# Minibinder replacements against a MarR family transcriptional regulator

The target is a MarR family transcriptional regulator from Mycobacteriales, possibly one domain of the full protein.

Target sequence: MHSRERELTDVVMSVARLIRRRQVAALEPFGLSPSQSRALRVLTRVGEPVRLGFLAERLRIVPRSATDVVDSLEDAGWVRRTPDPNDRRAVLLELTDAGAALAADVAKAQRRESSDVFDDLDESERATLTELLERVDAGHDSRPRDCPTPSI

Starting binder, the first incumbent: PSYLLYLLFFDQDFVFILIHNVEAYAPRSRRAARRLRRHAERFERIQNSPDISDEELEREAEEFLRRLEEEGIAEELGFDSVEEMLDAIARPQ

Every structure and every verdict on binding below is computed from a model of the interface; none is measured.

1. p.Asn21Asp: probably a worse binder than the incumbent. Residue 21 lies in the binder's helix 2. As Asn, its side chain hydrogen-bonds to the target backbone at Arg60 and Val62 and rests against Ile61 and Val62. As Asp, it is no longer placed with confidence in the model. The two side chains are nearly the same size, so the likely problem is the exchange of a neutral amide for a negative charge. The starting design remains the incumbent.

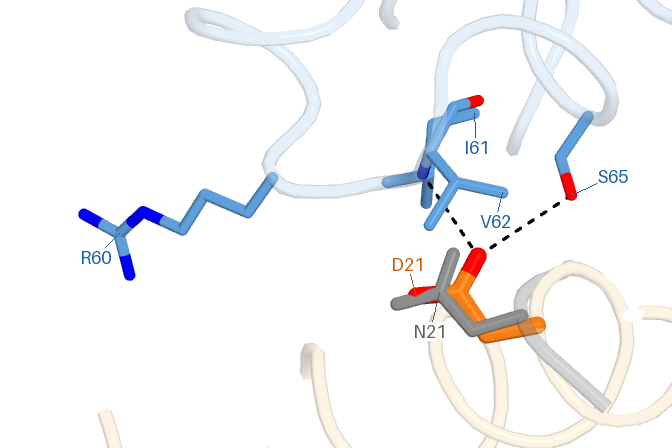
Binder p.Asn21Asp, with the old side chain in gray, the new one in orange and target residues Arg60, Ile61, Val62 and Ser65 in blue. Here and below, any dashes link polar atoms that lie close in one sampled model; some don't hold up in repeat predictions, and the text doesn't count them.

2. Scoring of p.Asn48Ile against the target places this mutant level with the incumbent, as a prediction. Residue 48 is in helix 3, where Asn sits against target Val24. Ile makes the same contact. A greasier side chain might be expected to suit a valine better, but the model shows no gain, perhaps because the contact was already satisfied. Asn48 stays.

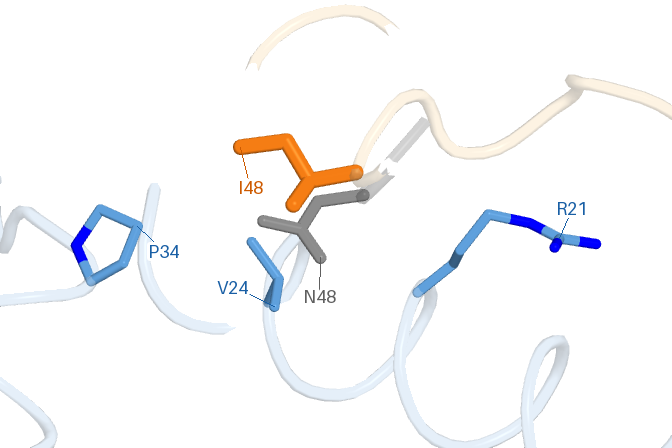
Binder p.Asn48Ile beside target residues Arg21, Val24 and Pro34.

3. Status of p.Gln12Phe: predicted affinity improved over the incumbent. Residue 12 is in the loop between helices 1 and 2. Gln lies against target Arg20, and its backbone hydrogen-bonds to Arg38. Phe reaches Ala16, Arg17 and Arg20, while the backbone hydrogen bond moves to Arg20. The larger aromatic ring probably helps by covering more of the target, including the flat faces of the arginine side chains. Phe12 is carried forward.

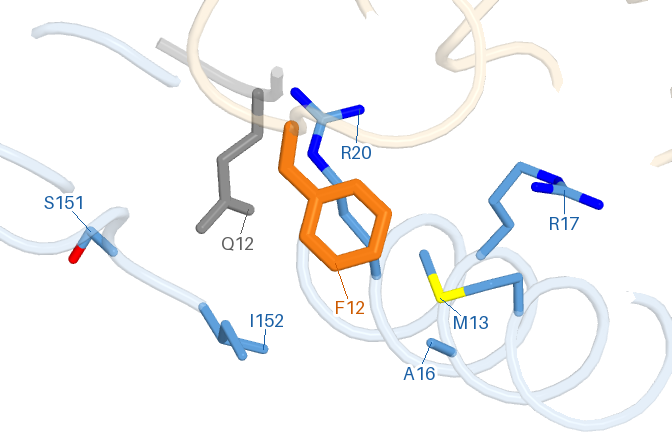
Binder p.Gln12Phe near target residues Met13, Ala16, Arg17, Arg20, Ser151 and Ile152.

4. Tried p.Phe10Leu with p.Glu23His; binding to the target holds steady, per model. Leu10, in helix 1, keeps the contact with target Met13 that Phe10 makes. In helix 2, Glu23 has no steady partner, whereas His23 lies against Arg64 and hydrogen-bonds to Ser65. Binder Asp11 also forms a salt bridge with target Arg60. These added contacts bring no predicted gain, and the model does not show why. The incumbent keeps Phe10 and Glu23.

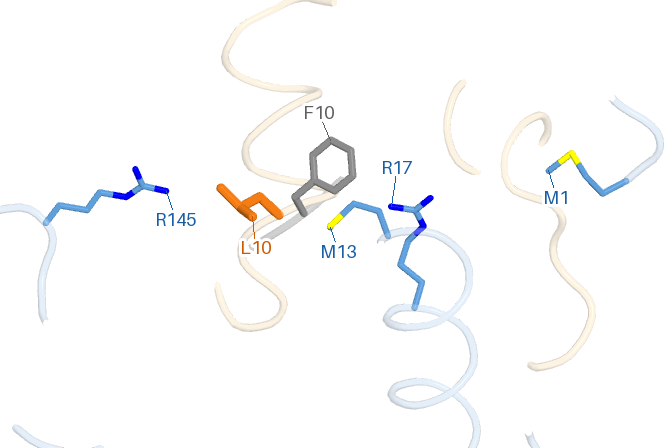
Binder p.Phe10Leu near target residues Met1, Met13, Arg17 and Arg145.

5. The mutant with p.Phe12Asp and p.Phe16Tyr is probably a worse binder than the incumbent. Phe12 covers target Ala16, Arg17 and Arg20; Phe16, in helix 2, covers Ser35, Arg38 and Ile61. Neither new side chain is placed with confidence. Asp12 could in principle attract the nearby arginines, but it gives up the aromatic surface, which may matter more. The pair cannot show which replacement does the damage. Both Phe residues stay.

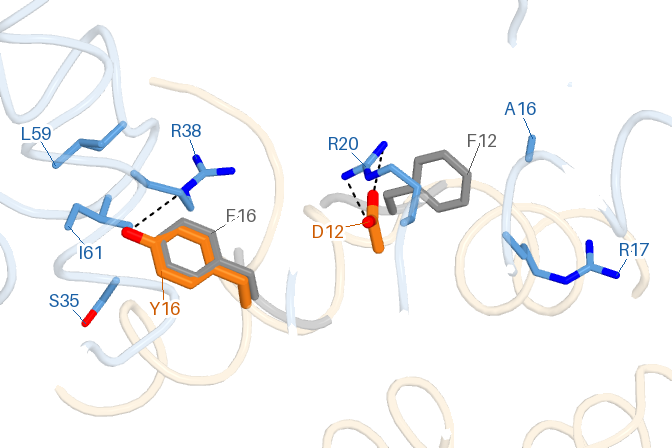
Binder p.Phe16Tyr and p.Phe12Asp near target residues Ala16, Arg17, Arg20, Ser35, Arg38, Leu59 and Ile61.

6. Scoring of p.Phe9Ala with p.Ile17Ala places this mutant far below the incumbent, as a prediction. Phe9, in helix 1, lies against target Arg17 and hydrogen-bonds to it through its backbone. Ile17, in helix 2, rests on Arg60. With Ala at both positions, neither residue has a reliable placement. Ala is much smaller, so lost contact surface is the likely cause, though the two positions are not separated. Neither replacement is kept.

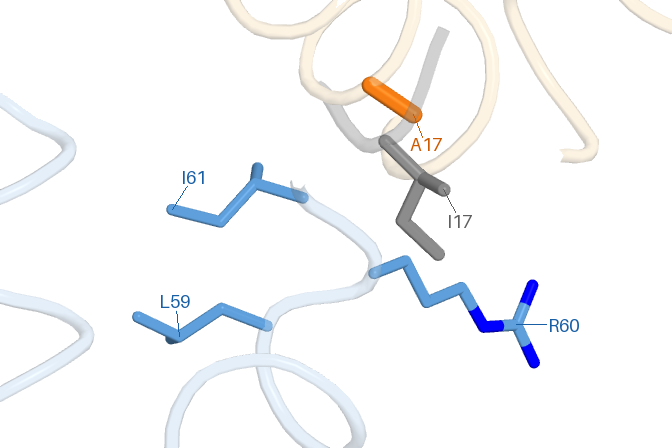
Binder p.Ile17Ala near target residues Leu59, Arg60 and Ile61.

7. Status of p.Glu23Arg: predicted affinity improved over the incumbent. Glu23 has no steady contact here, and in the starting design it sits close to target Asp68, which has the same charge. Arg23 forms a salt bridge with Asp68, hydrogen-bonds to Ser65 and lies against Val62 and Arg64. It also brings its positive charge near that of Arg64, but the match with Asp68 probably outweighs this. Arg23 joins the incumbent.

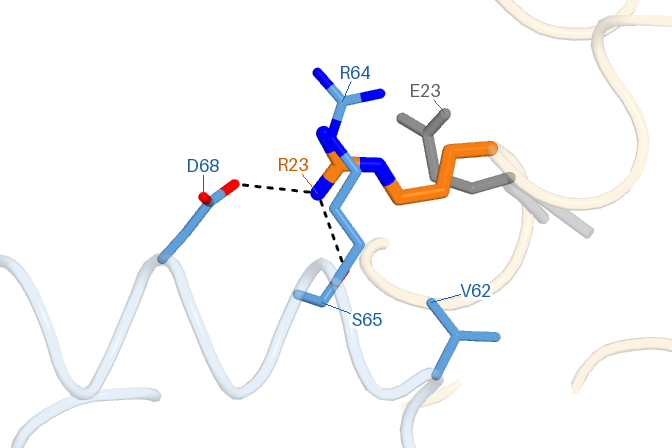
Binder p.Glu23Arg near target residues Val62, Arg64, Ser65 and Asp68.

8. Tried p.Phe9Met with p.Phe16Trp; binding to the target rises, per model. Met9 has only a slight contact with target Arg17, less than Phe9 had. Trp16 keeps Ser35, Arg38 and Ile61, adds Leu59 and hydrogen-bonds to Ser35. Nearby, Phe10 now reaches Arg17 and His20 hydrogen-bonds to Ser35. The larger Trp, which can also hydrogen-bond, is a plausible source of the gain, but the pair does not isolate it. Both replacements are carried forward.

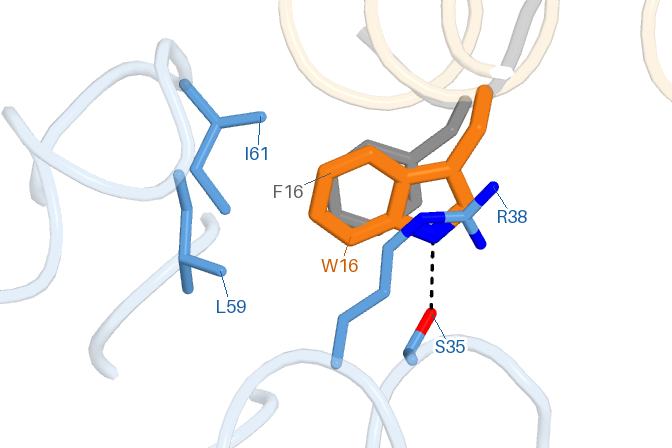
Binder p.Phe16Trp near target residues Ser35, Arg38, Leu59 and Ile61.

9. p.His20Trp: probably a much worse binder than the incumbent. His20, in helix 2, hydrogen-bonds to target Ser35, lies against Ile61 and Ser65, and makes a backbone hydrogen bond to Ser65. Trp20 has no dependable placement. The likeliest reason is size: Trp is far bulkier than His and may not fit where His does. His20 stays.

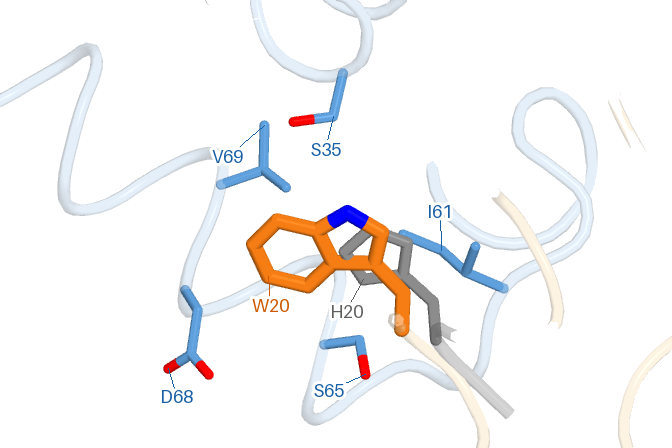
Binder p.His20Trp near target residues Ser35, Ile61, Ser65, Asp68 and Val69.

10. Scoring of p.Ile17Phe with p.Gln47Leu places this mutant below the incumbent, as a prediction. Phe17 keeps the contact with target Arg60 and adds Pro148. Leu47, in helix 3, grazes Arg17 and Arg21, where Gln47 grazes only Arg21. Other contacts disappear: the Phe12 backbone hydrogen bond to Arg38, Trp16 against Ser35, and Ile52 against Arg21. The bulkier Phe may disturb its surroundings, but the pair leaves the cause open. Ile17 and Gln47 remain.

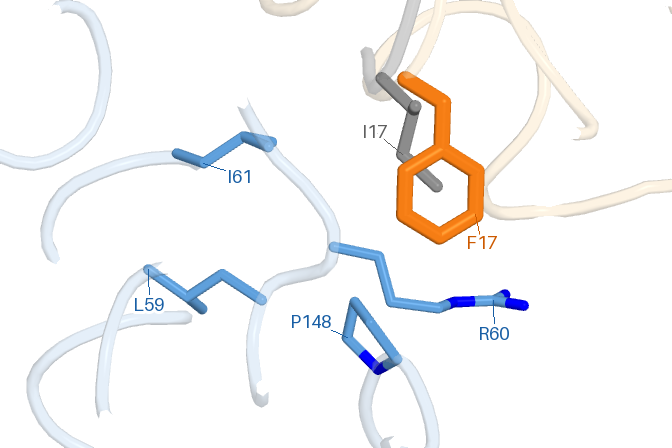
Binder p.Ile17Phe near target residues Leu59, Arg60, Ile61 and Pro148.

11. Status of p.Trp16Tyr with p.Asp54Glu and p.Pro92Ser: predicted affinity strongly diminished versus the incumbent. Trp16 holds target Ser35, Arg38, Leu59 and Ile61. Asp54, in helix 4, forms salt bridges with Arg6 and Arg17 and hydrogen-bonds to Ser14. Pro92, near the binder's C-terminus, only grazes Arg60. All three new side chains lack a confident placement. Glu keeps the charge of Asp but is longer, which may upset a close fit; the triple cannot confirm this. None is kept.

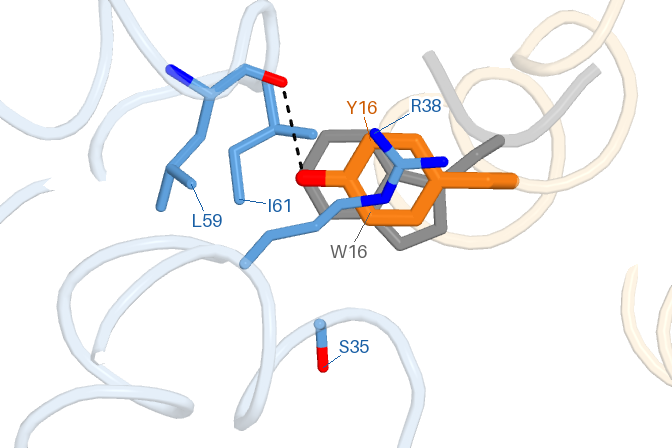
Binder p.Trp16Tyr, from the triple mutant, near target residues Ser35, Arg38, Leu59 and Ile61.

12. Tried p.Trp16Tyr alone; binding to the target drops, per model. Tyr16 still lies against target Ser35, Arg38 and Ile61, but it loses Leu59 and the hydrogen bond to Ser35. Asp13 gains a salt bridge with Arg60, while the Phe12 backbone loses its hydrogen bond to Arg38. The smaller ring of Tyr probably covers the site less well. The drop is milder than the triple mutant's, so the rest of that loss lies with Asp54Glu, Pro92Ser or the combination. Trp16 stays.

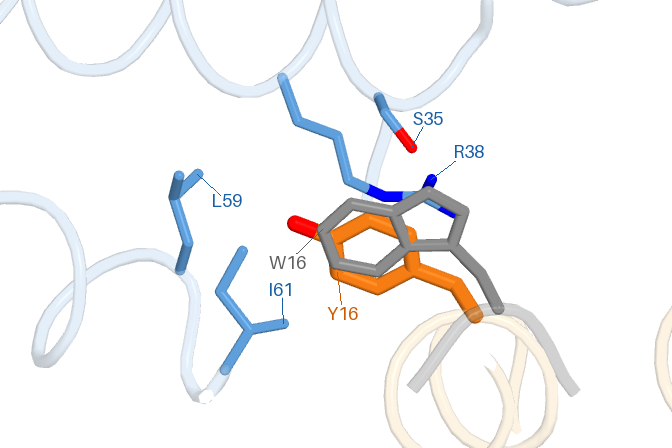
Binder p.Trp16Tyr as a single replacement, near target residues Ser35, Arg38, Leu59 and Ile61.

13. The mutant with p.His20Asn and p.Gln47Asp is probably a better binder than the incumbent. Asn20 gives up the hydrogen bond to target Ser35 but keeps Ile61, Ser65 and the backbone hydrogen bond to Ser65. Asp47 turns a grazing contact with Arg21 into a salt bridge with Arg20, and neighbouring Asn48 now hydrogen-bonds to Arg20 as well. A negative charge facing arginines is a likely contributor, though the two replacements are not separated. Both are carried forward.

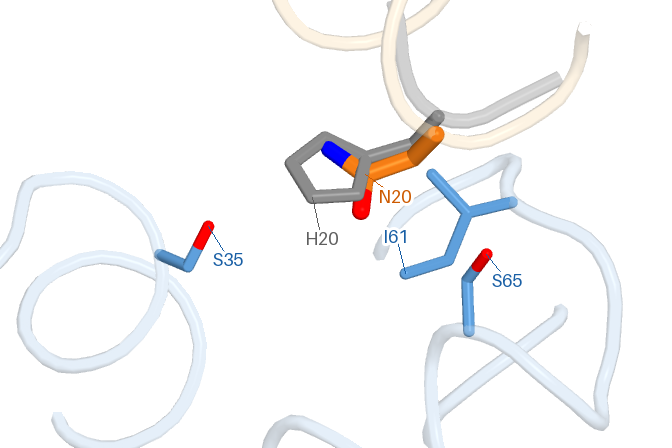
Binder p.His20Asn near target residues Ser35, Ile61 and Ser65.

14. Scoring of p.Phe10Tyr places this mutant level with the incumbent, as a prediction. Phe10 lies against target Met13 and Arg17, and Tyr10 does the same. The aromatic ring is retained and the added hydroxyl finds no partner in the model, which fits the unchanged result. Phe10 stays for now.

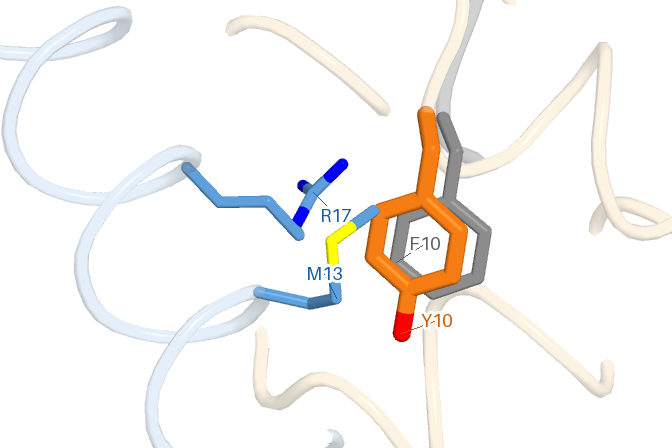
Binder p.Phe10Tyr near target residues Met13 and Arg17.

15. Status of p.Phe10Tyr with p.Ile52Phe and p.Leu57Thr: predicted affinity improved over the incumbent. Tyr10 keeps target Met13 and Arg17. Phe52, in the loop before helix 4, exchanges side-chain contact with Arg21 for a backbone hydrogen bond to it. Thr57, in helix 4, hydrogen-bonds to Arg21, which Leu57 only grazed. Met9 now lies firmly against Arg17, and Asp47 and Asp54 gain salt bridges with Arg17 and Arg21 respectively; Asn21 loses Val62. Since Tyr10 alone is neutral, the gain probably comes from the other two replacements or from the combination. All three are carried forward.

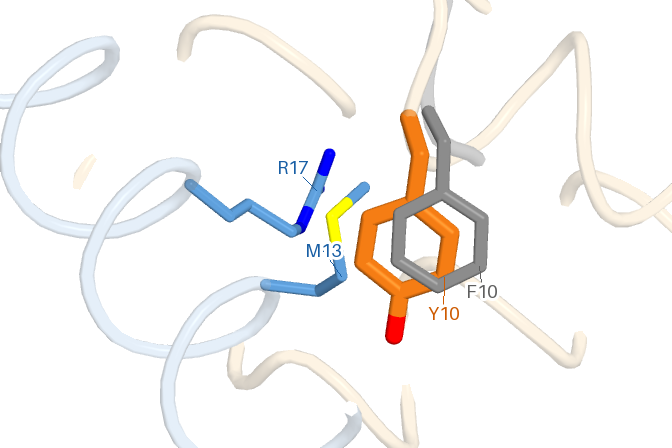
Binder p.Phe10Tyr, from the triple mutant, near target residues Met13 and Arg17.

This last mutant is the overall best, predicted to bind far better than the starting design, with a confidently modelled interface.

Final binder sequence: PSYLLYLLMYDFDFVWILINNVRAYAPRSRRAARRLRRHAERFERIDNSPDFSDEETEREAEEFLRRLEEEGIAEELGFDSVEEMLDAIARPQ

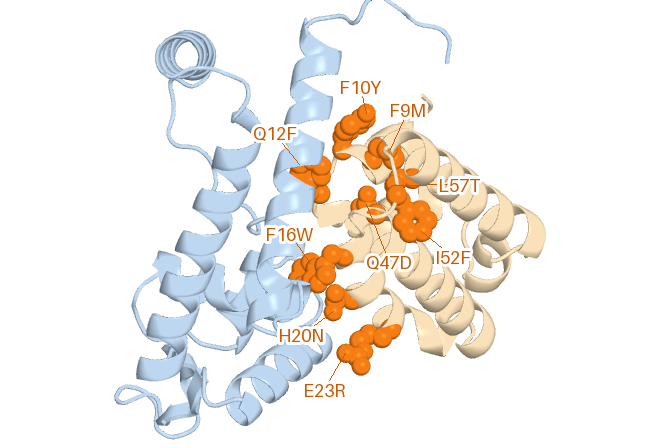
The whole final complex, with the target in pale blue, the binder in pale orange and the side chains that differ from the start as orange spheres.

**What this target wants from a binder**

The predictions favor a binder that covers two neighbouring regions of the target. The first runs from Ser35 and Arg38 through Leu59 to Asp68 and is met mostly by helix 2. Position 16 wants a large aromatic, with Trp favored over Tyr in a direct comparison. Position 21 wants Asn, not Asp. Position 23 wants Arg, opposite Asp68, rather than Glu. Position 20 accepts His or Asn but not Trp. Ile is the safest choice at 17, since Ala and Phe both appear only in losing pairs.

The second region is the arginine cluster at Arg17, Arg20 and Arg21. Phe at position 12 is favored over Gln, and Asp there appears only in a losing pair. Acids look better placed at 47 and 54, though Asp47 arrived with another replacement and Glu54 was tried only within a failed triple. Thr57 and Phe52 are promising but unseparated. Position 10 is tolerant, and 48 was too when tested, before Asn48 gained its bond to Arg20. Met9 is acceptable, but its own effect is unknown.

What to avoid, then, is shrinking the side chains that cover the target, forcing bulk into position 20, and placing charge without regard to what it faces.